Mutating a nanobody against a RelE/ParE family toxin

The target is a RelE/ParE family toxin of a type II toxin-antitoxin system: MTPHEVYEVLYTESAARDRDRLDPTRRASFEKAIDILAHDPYTALSRPIGAGDQDREIRLTSQIVAEYMVSRGRLLLVVLRVFDDADILLPEG

The binder starts as this nanobody: QLQLVESGGGLVQAGGSMRLSCAASGSISGYMMGWHRQAPGKQRELVAAILDGTTFYDDSVKGRFTISRDNTKNTVYLQMNSLKVEDTAVYYCARFVPRGTTLPEYWGQGTQVTVSS

The site spans target strands bearing Leu10, Tyr11, Met69 and Val78, with Glu13 and Arg74 in nearby helices. The nanobody's CDR2 covers the region around target Met69, while CDR3 runs alongside target Leu10 to Glu13. Numbering is sequential along each chain, not by antibody convention. Every structure here is computed, and every effect is a model's rating of the interface rather than a measurement. Each step mutates the best design so far, the incumbent, and is judged against it.

What happens if we change threonine 102 to valine and glutamate 105 to histidine in CDR3?

Prediction: The calculation strongly disfavors the pair. Thr102 only grazes the target, and Glu105 sits near the like-charged target Glu13. Removing that repulsion sounds helpful, but the variant cannot be reliably placed, and the contacts do not say why.

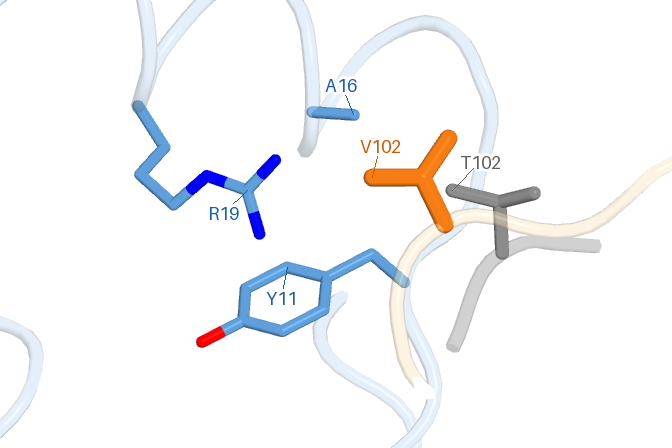
Threonine 102 to valine, with the old side chain gray, the new one orange, and target Tyr11, Ala16 and Arg19 blue. Only one of the repeated predictions is pictured each time, with dashes for its possible hydrogen bonds; the text follows the consensus of the predictions, so the two can differ.

What about phenylalanine 56 to histidine in CDR2, with phenylalanine 96 to tryptophan in CDR3?

Prediction: This is a far better predicted binder, and it becomes the incumbent. His56 loses the contact with target Glu67 but still rests against Asp55, Met69 and Leu80, adding a hydrogen bond to Asp55. A polar ring plausibly suits this partly acidic, partly hydrophobic patch. Trp96 keeps the contact with target Thr12, while binder Pro98 leaves target Leu10. Either mutation could supply the gain.

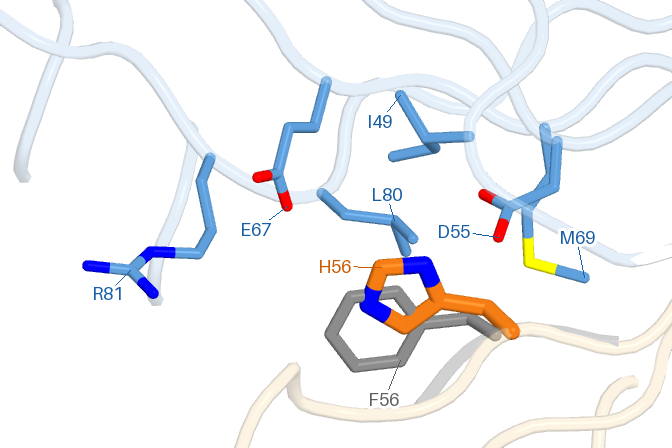
Phenylalanine 56 to histidine beside target Asp55, Glu67, Met69 and Leu80.

How does CDR3 take glycine 100 to leucine and leucine 103 to glycine?

Prediction: The variant is far inferior by the score, with no dependable placement. Gly100 hardly meets the target, but Leu103 lies against target Leu10 and Val78 and pairs its backbone with Tyr11. Glycine would remove that hydrophobic cover and may loosen the backbone.

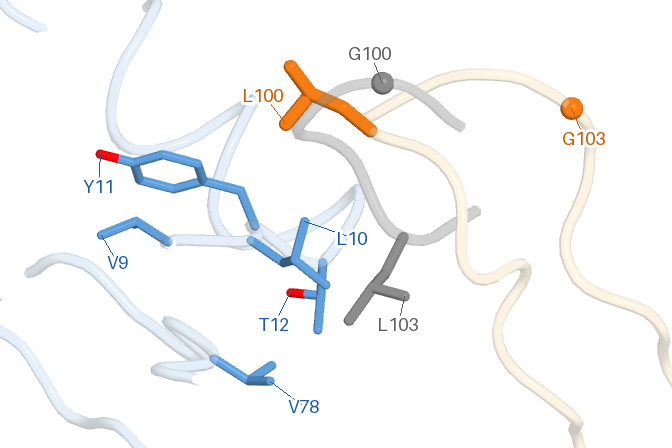
Leucine 103 to glycine and glycine 100 to leucine, overlaid on the earlier pose near target Leu10, Tyr11 and Val78.

What follows from threonine 55 to phenylalanine and aspartate 58 to leucine in CDR2?

Prediction: We get a poorer predicted binder. Phe55, like the threonine, only brushes target Asp55 and Met69. Leu58 loses a faint contact with target Arg81, perhaps giving up some charge attraction.

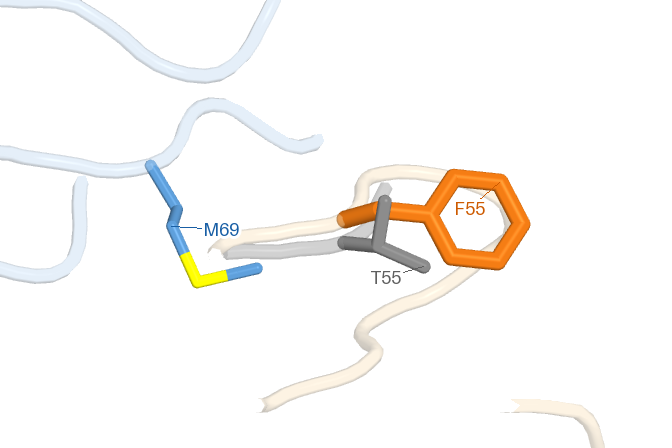
Threonine 55 to phenylalanine near target Met69.

And threonine 54 to alanine in CDR2, with glutamate 105 to lysine in CDR3?

Prediction: This step is heavily disfavored by the calculation. Thr54 nestles against target Gln54 and Met69 and hydrogen-bonds to the Val70 backbone, a bond alanine's side chain cannot make. Lys105 might attract target Glu13, but no trustworthy complex emerges to show it.

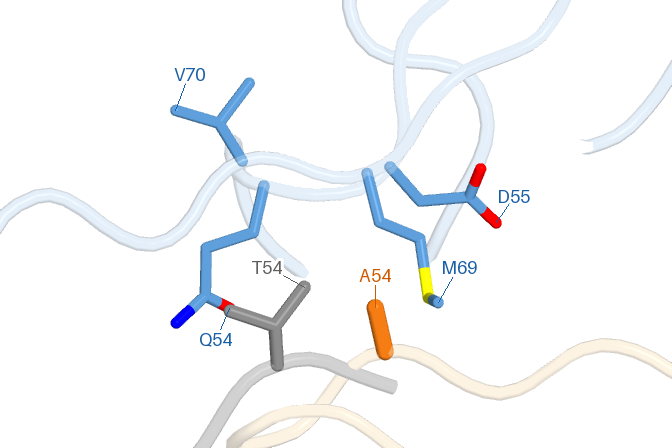
Threonine 54 to alanine beside target Gln54, Met69 and Val70.

What do you expect from tyrosine 57 to leucine in CDR2 and glycine 100 to serine in CDR3?

Prediction: By the score, the result is much inferior. The original residues only skim target Asp55 and Leu10 respectively, so contacts cannot explain why the placement becomes uncertain. The nanobody's own shape may be affected.

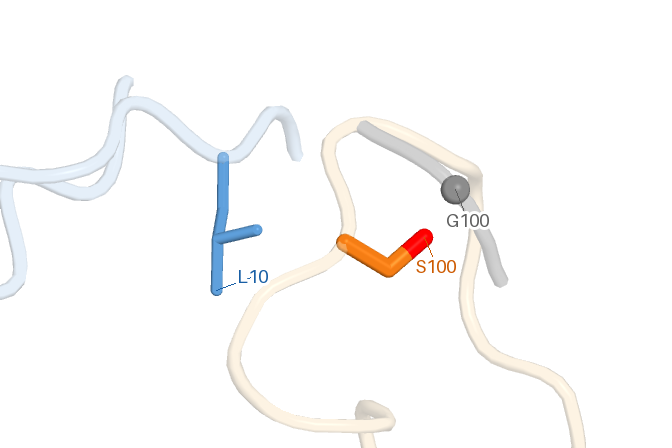
Glycine 100 to serine near target Leu10.

How do leucine 103 to glycine and proline 104 to leucine fare in CDR3?

Prediction: They make a far poorer predicted binder. Gly103 loses the backbone bond to target Tyr11 and scarcely reaches Leu10, while Leu104 keeps little of proline's contact with target Glu13. The nanobody shifts, breaking the polar links made by its Asp52 and Thr54.

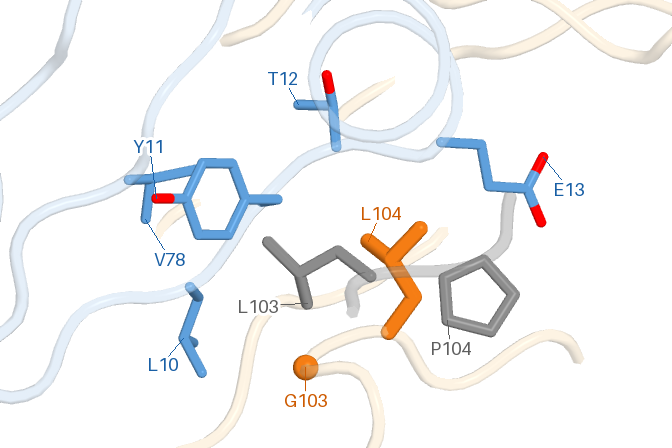
Leucine 103 to glycine and proline 104 to leucine beside target Leu10, Tyr11, Glu13 and Val78.

What if threonine 55 to asparagine in CDR2 accompanies leucine 103 to phenylalanine in CDR3?

Prediction: The calculation disfavors this by a wide margin. Thr55 is peripheral, whereas Leu103 fits against target Leu10 and Val78. A ring may fit less well, but the complex is too uncertain to tell.

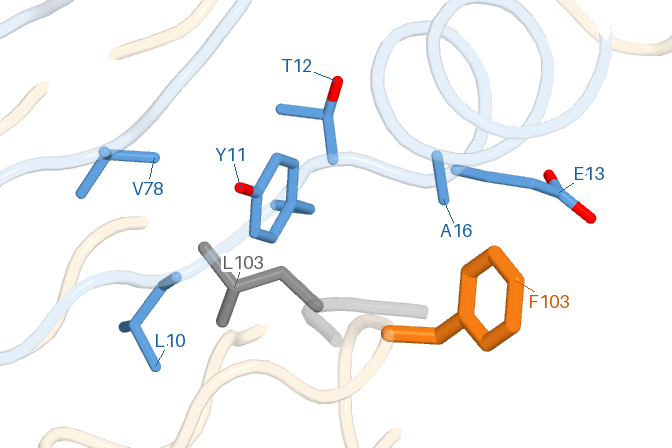
Leucine 103 to phenylalanine near target Leu10, Tyr11 and Val78.

What comes of isoleucine 50 to lysine in CDR2 and glycine 100 to isoleucine in CDR3?

Prediction: A much poorer predicted binder results, without a settled position. The old residues' slight contacts with target Met69 and Leu10 explain little. Lysine may disturb local packing, or CDR3 may need glycine's flexibility.

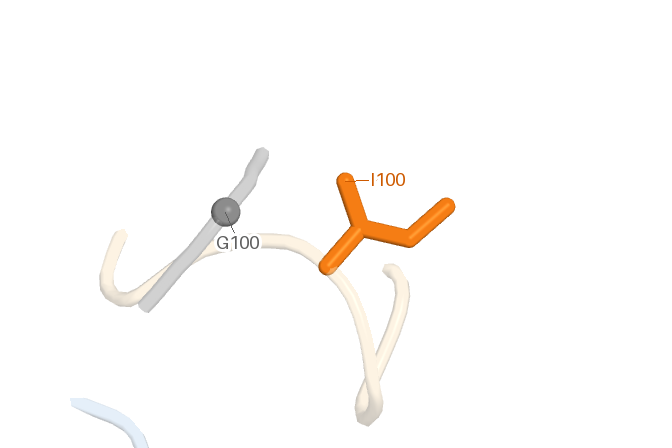
Glycine 100 to isoleucine, with no target residue near enough to draw.

Within CDR2, what about leucine 51 to isoleucine and threonine 54 to methionine?

Prediction: The pair is far inferior by the score and yields no reliable complex. Leu51 leans on target Ser71, and isoleucine branches differently. Methionine, like alanine earlier, lacks the hydroxyl with which Thr54 presumably bonds to target Val70.

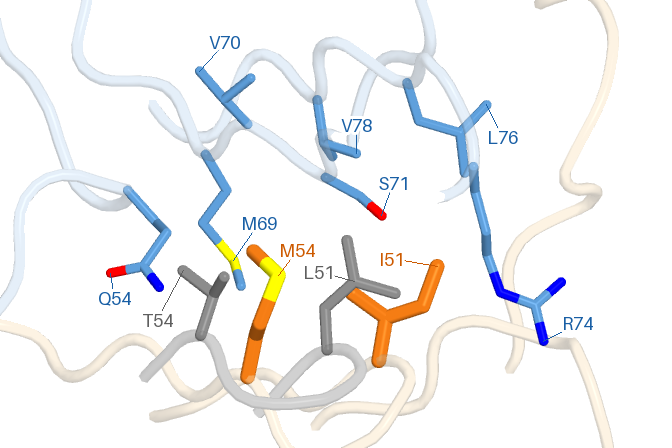
Threonine 54 to methionine and leucine 51 to isoleucine beside target Met69, Val70 and Ser71.

And alanine 49 to serine with aspartate 58 to leucine, also in CDR2?

Prediction: The calculation strongly disfavors them. Ala49 just reaches target Met69, and Asp58 target Arg81. Such marginal contacts do not account for the variant's doubtful placement.

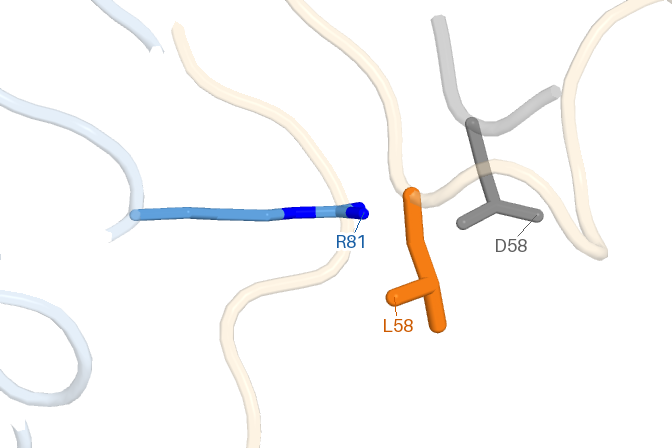
Aspartate 58 to leucine near target Arg81.

How does CDR3 respond to proline 98 to arginine and proline 104 to alanine?

Prediction: The design is superior by the score and becomes the incumbent, retaining His56 and Trp96. Where Pro98 has no lasting contact, Arg98 forms a salt bridge with target Glu8 and lies against Leu10. Ala104 touches target Glu13 less, but binder Leu103 and Glu105 gain backbone hydrogen bonds with it. Both charge pairing and a freer backbone may contribute.

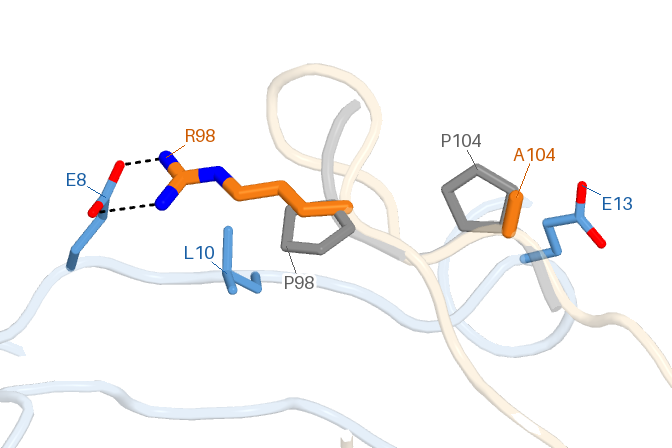
Proline 98 to arginine and proline 104 to alanine beside target Glu8, Leu10 and Glu13.

What happens with arginine 98 to lysine and leucine 103 to lysine in that loop?

Prediction: This is a far poorer predicted binder. Lys98 touches target Glu8 without the salt bridge, and Lys103 merely grazes target Tyr11. The nanobody moves and CDR3 loses backbone bonds, suggesting that a charge suits the hydrophobic patch poorly.

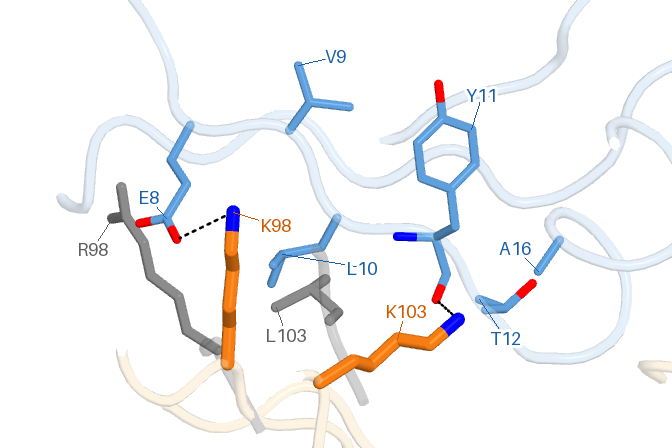
Leucine 103 to lysine and arginine 98 to lysine near target Glu8, Leu10 and Tyr11, with the old binder overlaid on the new pose.

What about leucine 51 to tyrosine in CDR2 and leucine 103 to tyrosine in CDR3?

Prediction: The calculation disfavors this step. Tyr103 preserves leucine's contacts. Tyr51 trades target Ser71 for Arg74, Leu76 and Val78, while Gly30 in CDR1 loses its backbone bond to target Arg74, possibly a cost of accommodating the ring.

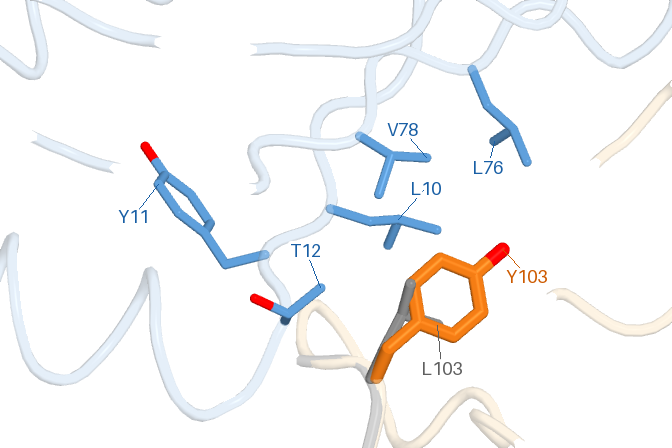
Leucine 103 to tyrosine beside target Leu10, Leu76 and Val78.

Where do tryptophan 96 to threonine and leucine 103 to lysine in CDR3 take us?

Prediction: The variant is inferior by the score. Thr96 gives up target Thr12, Lys103 holds no consistent contact, and binder Thr101 loses its backbone pairing with target Tyr11. New framework contacts through Gln43 and Arg44 apparently do not compensate.

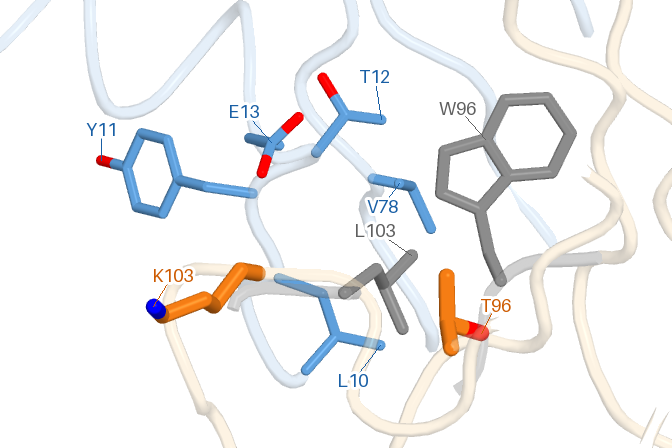
Leucine 103 to lysine and tryptophan 96 to threonine near target Leu10, Thr12 and Val78.

How do aspartate 52 to serine in CDR2 and leucine 103 to phenylalanine in CDR3 fare?

Prediction: They give a much poorer predicted binder. Ser52 loses aspartate's hydrogen bond to target Ser71 and salt bridge with Arg74. Phe103 keeps leucine's contacts, although binder Glu105 loses its backbone bond to target Glu13. The missing charge is a plausible cause, but it is not isolated.

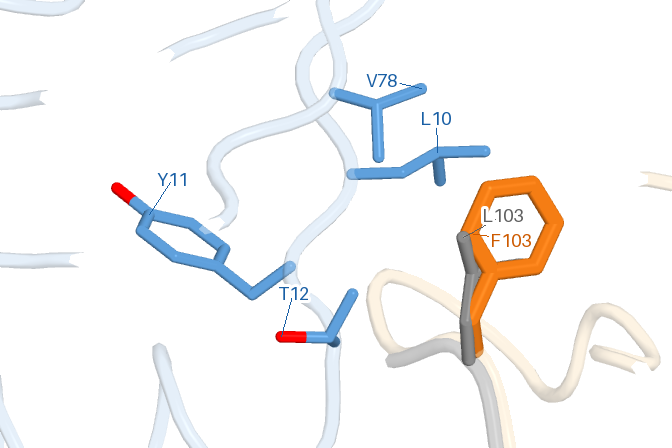
Leucine 103 to phenylalanine beside target Leu10, Tyr11 and Val78.

What do you expect from histidine 56 to leucine in CDR2 and tryptophan 96 to tyrosine in CDR3?

Prediction: The pair is disfavored by the calculation. Tyr96 still meets target Thr12. Leu56 gains target Ile49 but loses Leu80 and the hydrogen bond to Asp55. That bond may matter, since gains elsewhere, including a salt bridge from binder Asp58 to target Arg81, do not offset the losses.

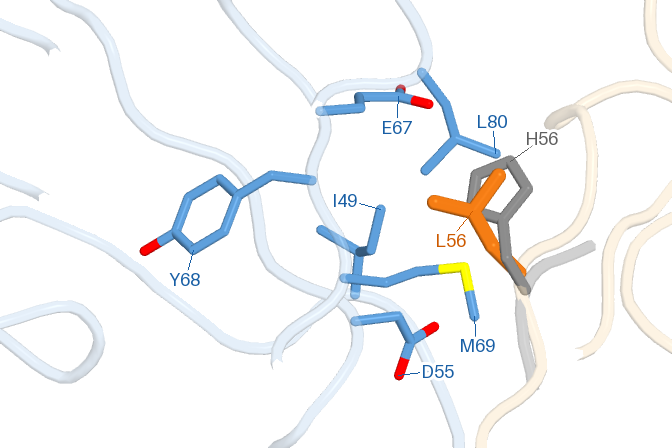
Histidine 56 to leucine near target Ile49, Asp55, Met69 and Leu80.

The best design overall, a far better predicted binder than the start, carries His56, Trp96, Arg98 and Ala104: QLQLVESGGGLVQAGGSMRLSCAASGSISGYMMGWHRQAPGKQRELVAAILDGTTHYDDSVKGRFTISRDNTKNTVYLQMNSLKVEDTAVYYCARWVRRGTTLAEYWGQGTQVTVSS

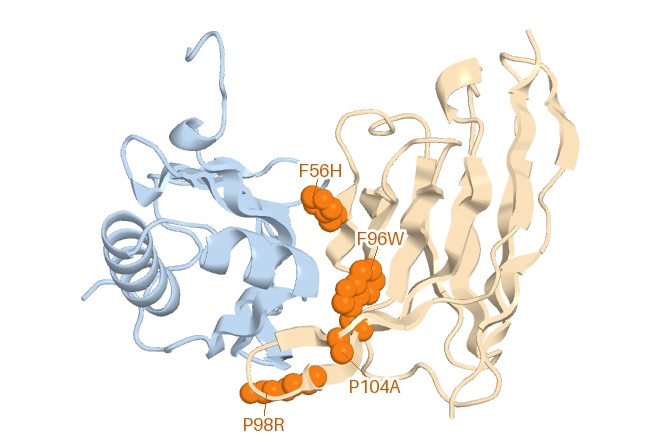
The final complex, with the target pale blue, the binder pale orange and the mutated side chains as orange spheres.

So what does this target want? Because mutations come in pairs, each preference is an inference. In CDR2, the predictions favor an acid at 52 facing target Arg74, a small hydroxyl side chain at 54 for the Val70 backbone, and a polar ring at 56 beside Asp55. In CDR3, they favor a large aromatic at 96 against target Thr12, arginine at 98 reaching Glu8, and leucine at 103 covering Leu10 and Val78, with alanine at 104 in a backbone that bonds to target Tyr11 and Glu13. They argue against glycine or lysine at 103, show no benefit from rings at 51 or 103, and counsel caution in replacing Gly100, however little it touches the target.